# Side-chain changes in a minibinder against a Roadblock/LAMTOR2 domain-containing protein

The target was a Roadblock/LAMTOR2 domain-containing protein.

Target sequence: MDMHKKIIAFAVSLETDVLNGNRLILLTNAGLLSALPVYSDESDIQSKLLYQCLKSTEKALNENYVPNSERHLLFDENSLLLKDVKLISSQSVQEIGSLLLDTSSVIAISIGTCLKAQ

Starting binder: SNPKESVEKFLRELQATYNELERMVKEGKGTREELKNRLESLAGRILQVIYMAEFAGIDPTKLEELREKALALKASLD

All structures and binding effects below were computed, and no binder was made or assayed.

## 1. Tyr51→Met

Methionine replaced Tyr51, on binder helix 2, which lay against target Lys5, Ile8 and Phe75. Predicted affinity fell sharply, and the starting design remained the incumbent. The variant could not be placed reliably on the target, suggesting that a flexible chain was a poor substitute for the aromatic ring.

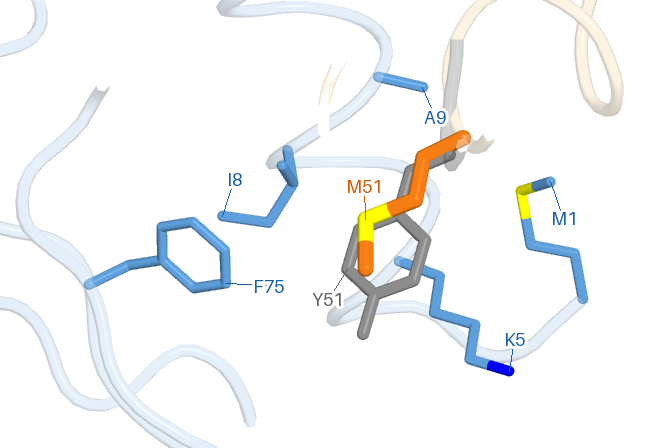
Tyr51→Met near target Lys5, Ile8 and Phe75, with the old side chain gray, the new one orange and target residues blue. Dashes in these pictures mark polar contacts in a single prediction; the text counts only contacts that most of the models share.

## 2. Tyr51→Ile

The same tyrosine, beside target Lys5, Ile8 and Phe75, became isoleucine. This change was computed to be unfavorable and was dropped. No dependable binding geometry emerged; hydrophobicity alone apparently could not replace tyrosine's reach, flat face or hydroxyl.

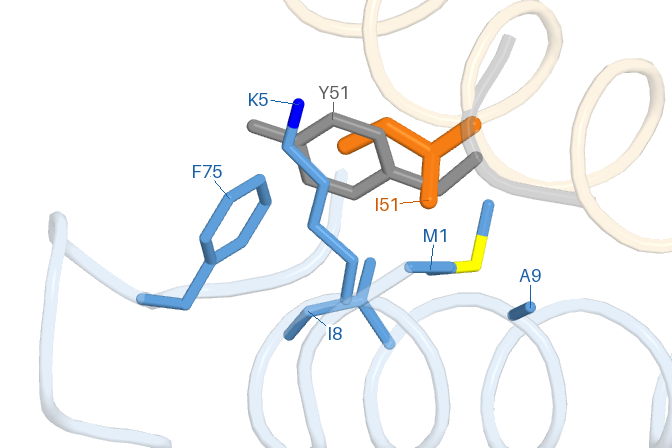
Tyr51→Ile beside target Lys5, Ile8 and Phe75.

## 3. Gln48→Asp

Gln48, on binder helix 2, contacted target Val12, His72, Leu73 and Phe75 and hydrogen-bonded to the Leu73 backbone. Aspartate gave a predicted gain, and this variant became the incumbent. Asp48 gave up Phe75 but kept the other contacts, including the hydrogen bond. Its shorter side chain may have reached the backbone with less flexibility to lose.

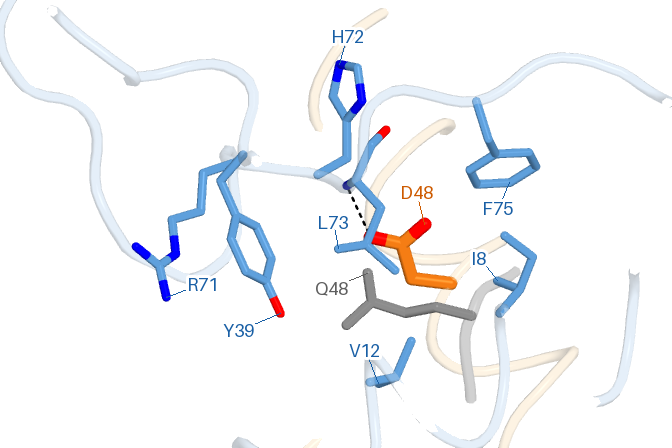
Gln48→Asp among target Val12, His72, Leu73 and Phe75.

## 4. Phe10→His

On binder helix 1, histidine replaced Phe10, which only grazed target Glu15 and Thr16. The result was a large predicted loss, so phenylalanine stayed. The modelled complex became uncertain. Such slight contacts did not explain the loss, although the nonpolar ring may have supported the binder's own fold.

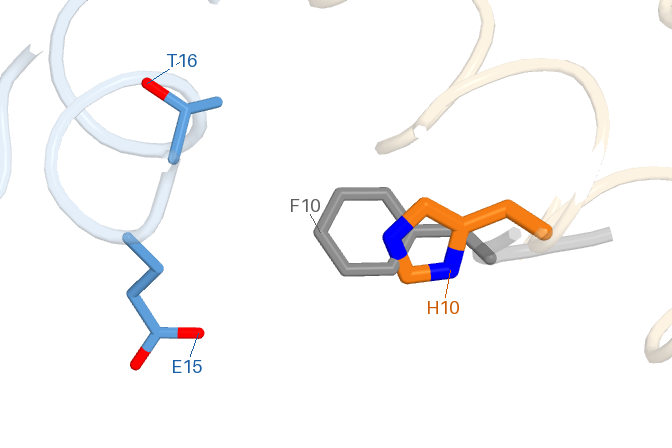
Phe10→His near target Glu15 and Thr16.

## 5. Tyr51→Arg

Arginine took the place of binder Tyr51 against target Lys5, Ile8 and Phe75. The variant was expected to be a much weaker binder than the incumbent and was discarded. It had no well-defined bound position, plausibly because it removed the ring and brought positive charge near target Lys5.

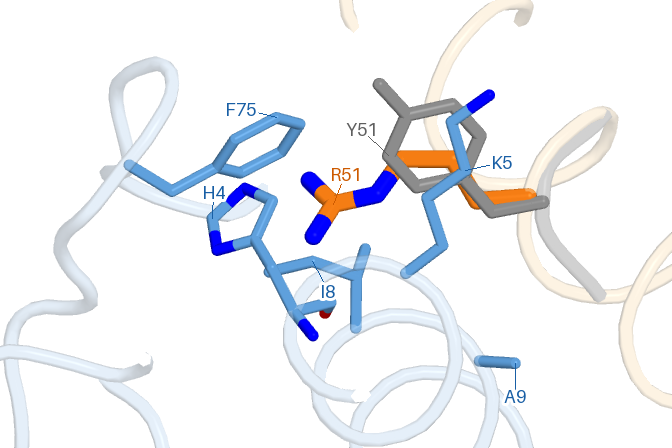
Tyr51→Arg, overlaid on the earlier design's pose, with target Lys5, Ile8 and Phe75.

## 6. Asn37→Phe + Phe55→Tyr

Both changes fell on binder helix 2, where Asn37 brushed target Lys59 and Phe55 rested on target Met1, Lys6, Ala9 and Phe10. Predicted affinity was essentially unchanged, and neither was kept. Phe37 met target Leu61, while Tyr55 retained its predecessor's partners. Both may have been tolerated, but opposing effects could not be excluded.

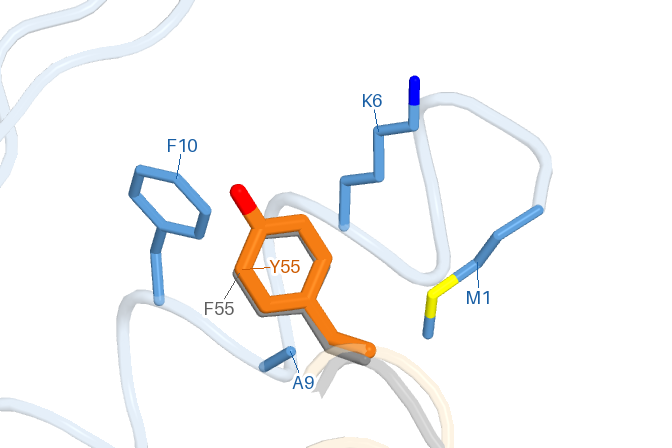
Phe55→Tyr against target Met1, Lys6, Ala9 and Phe10.

## 7. Pro3→Met + Ala16→Gly

Neither Pro3 nor Ala16, on binder helix 1, had a persistent target contact. Replacing them with methionine and glycine was computed to be favorable, and both changes entered the incumbent. Met3 lightly touched target Ser13 and Thr16, while Gly16 remained unengaged.

Elsewhere, binder Thr17 switched its hydrogen bond from target Ser69 to Glu70, binder Asn37 gained contact with target Val66, and binder Arg38 lost its packing and salt bridge with Glu70. A shift in the binder's seating may have produced the benefit, which could not be assigned to either change alone.

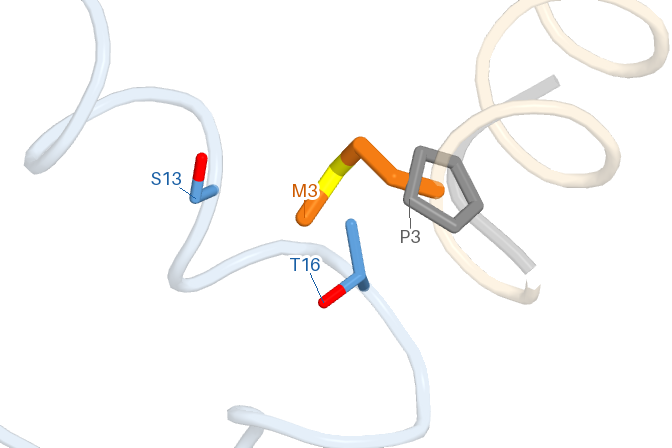
Pro3→Met near target Ser13 and Thr16.

## 8. Ser6→Asn + Asp48→Tyr

Ser6, on binder helix 1, skimmed target Thr16, while binder Asp48 sat among target Val12, His72 and Leu73. With asparagine and tyrosine in their places, predicted affinity fell steeply, and the incumbent stood. No reliable complex was obtained. Tyrosine may have crowded the site and broken the backbone hydrogen bond, though its effect was not isolated.

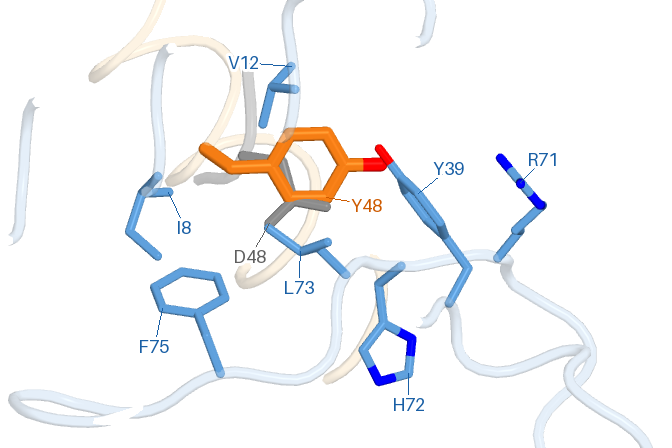
Asp48→Tyr among target Val12, His72 and Leu73.

## 9. Asn2→Ser

Serine replaced Asn2, which began binder helix 1 and had no lasting target contact. The change was computed to be neutral and was not retained. Ser2 grazed target Val18 and binder Met3 settled against target Thr16, but these peripheral contacts apparently added little.

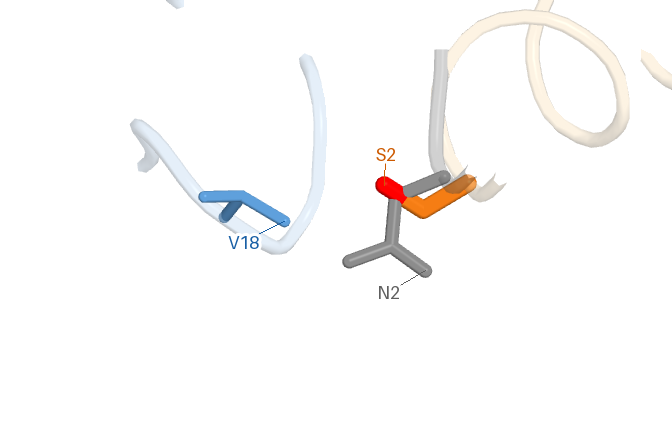
Asn2→Ser near target Val18.

## 10. Leu42→His

Leu42, on binder helix 2, leaned against target Glu70. Histidine was expected neither to help nor to hurt, and leucine stayed. His42 kept the contact and added a hydrogen bond to Glu70, but binder Thr17 lost its own bond to that residue, and binder Asp48 came near the like charge of target Glu15. These effects may have cancelled.

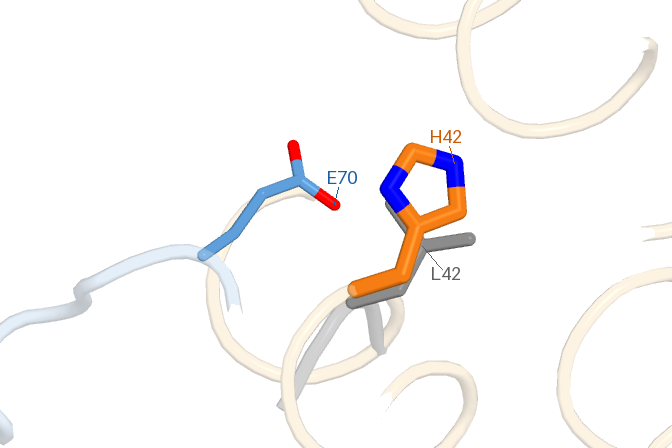
Leu42→His beside target Glu70.

## 11. Asp48→Gln

Binder Asp48, which touched target Val12, His72 and Leu73, reverted to glutamine. A predicted loss followed, so aspartate was retained. Gln48 kept those partners and the backbone hydrogen bond. However, binder Thr17 moved its bond back to target Ser69, and binder Asn37 and Leu42 lost target Val66 and Glu70, respectively. Side-chain length here may therefore have influenced how the binder met this target loop.

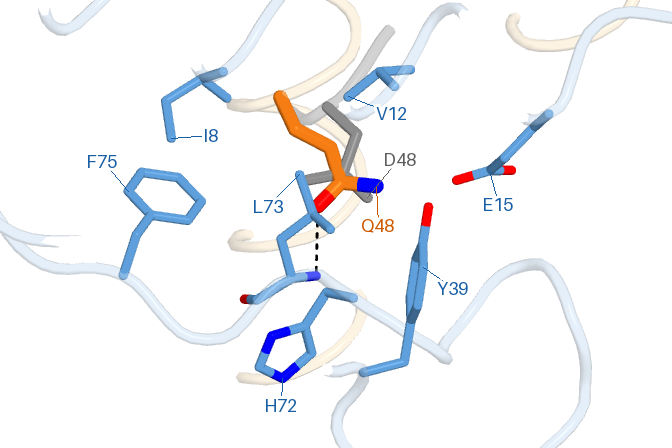
Asp48→Gln with target Val12, His72 and Leu73.

## 12. Ser6→Gln

Binder Ser6, in marginal contact with target Thr16, was lengthened to glutamine. Predicted affinity held about level, leaving the incumbent in place. Gln6 made fuller contact with Thr16, and binder Met52 reached target Ser13. The cost of ordering a longer polar chain may have offset the added packing.

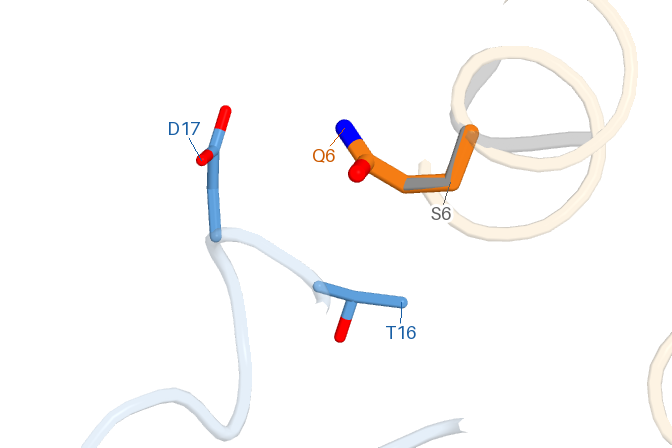
Ser6→Gln near target Thr16 and Asp17.

## 13. Asp48→Phe

Phenylalanine replaced binder Asp48, which adjoined target Val12 and His72 and hydrogen-bonded to the Leu73 backbone. The change was computed to be strongly unfavorable and was rejected. As in the tyrosine-containing variant, the binder's placement was unresolved. A bulky ring probably fitted poorly, and phenylalanine's side chain could not supply the hydrogen bond.

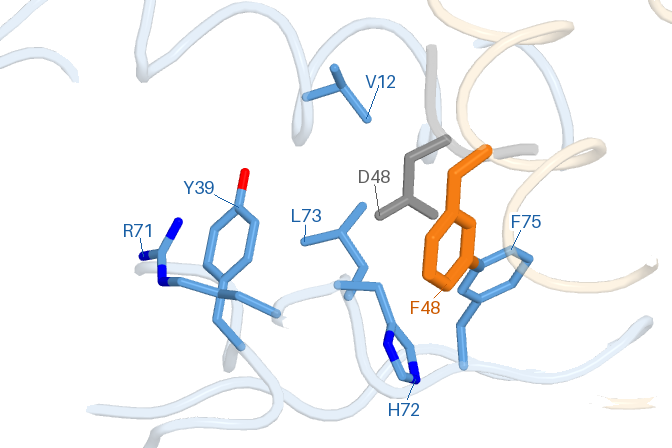
Asp48→Phe among target Val12, His72 and Leu73.

## 14. Phe10→Leu + Glu54→His

Binder Phe10 made glancing contact with target Glu15, as did Glu54, on binder helix 2, with target Met1 and Lys5. Leucine and histidine together were expected to hurt binding, and neither was carried forward. Neither new residue engaged the target consistently. Loss of the phenyl ring would fit the Phe10→His result, but the change at position 54 could also have been responsible.

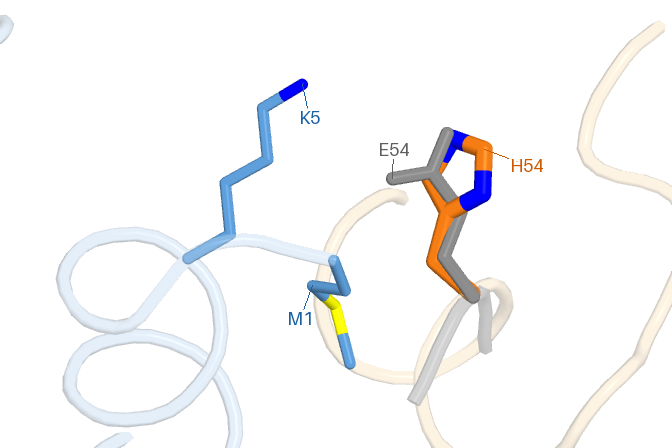
Glu54→His near target Met1 and Lys5.

## 15. Arg38→Val

Arg38, on binder helix 2, ran along target loop residues Val66, Asn68 and Ser69. Valine brought a large predicted loss and was set aside. Val38 scarcely reached Val66 and Ser69. Binder Thr17 and Leu42 also lost their packing against target Glu70, as did binder Asn37 against Val66. Arginine's long side chain likely helped hold the loop against the binder.

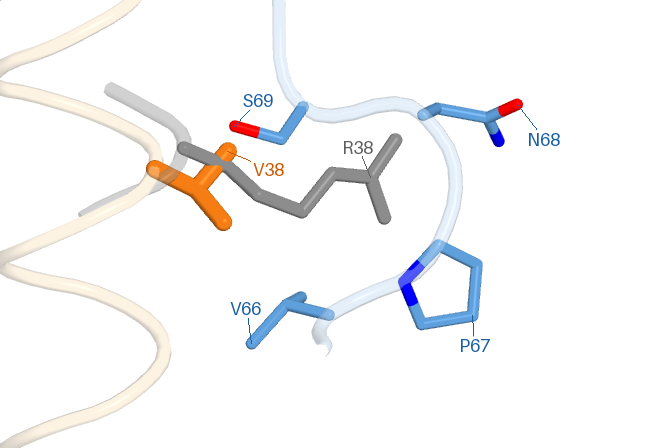
Arg38→Val beside target Val66, Pro67, Asn68 and Ser69.

## 16. Leu14→Val

Leu14, on binder helix 1, contacted target Glu70 and was shortened to valine. Predicted affinity rose, and the variant became the incumbent. Val14 had no persistent target partner, so the contacts did not explain the gain. The smaller side chain may have left more room for the target loop.

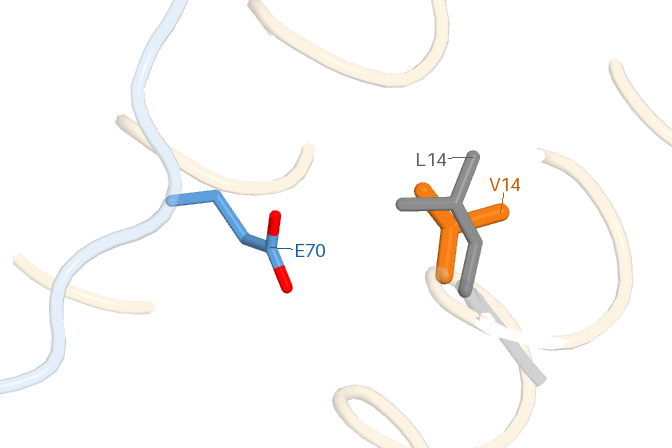
Leu14→Val near target Glu70.

## Final design

The best design carried Pro3→Met + Leu14→Val + Ala16→Gly + Gln48→Asp. It was expected to be a much stronger binder than the starting design, and its interface was modelled with confidence.

Final binder: SNMKESVEKFLREVQGTYNELERMVKEGKGTREELKNRLESLAGRILDVIYMAEFAGIDPTKLEELREKALALKASLD

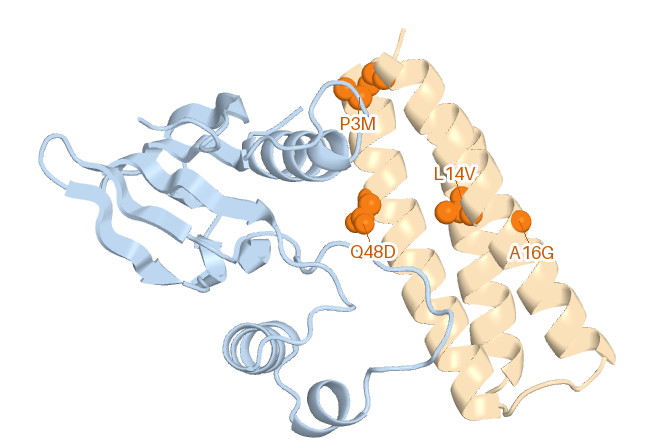
The final complex, with the target pale blue, the binder pale orange and side chains that differ from the start as orange spheres.

## What the predictions favored

Binder helix 2 carried most of the interface. The predictions favored tyrosine at position 51, against target Lys5, Ile8 and Phe75, over methionine, isoleucine or arginine. At position 48 they favored a short polar side chain able to hydrogen-bond to the target Leu73 backbone: aspartate surpassed glutamine, and variants with aromatic rings there fared much worse. Binder Leu47, Met52 and Phe55 supplied further nonpolar packing, although none was changed in isolation.

Along the target loop from Val66 to Glu70, the long binder Arg38 was preferred to valine and was accompanied by binder Thr17, Asn37 and Leu42. Binder Arg45, which was never varied, formed a salt bridge with target Glu15. On binder helix 1, the predictions favored Phe10, the smaller Val14 and the pairing of Met3 with Gly16.

Extra contacts at binder positions 2 and 6 brought no clear predicted benefit. The changes to avoid were removing the ring at 51, adding one at 48, shortening Arg38 to valine and placing histidine at 10.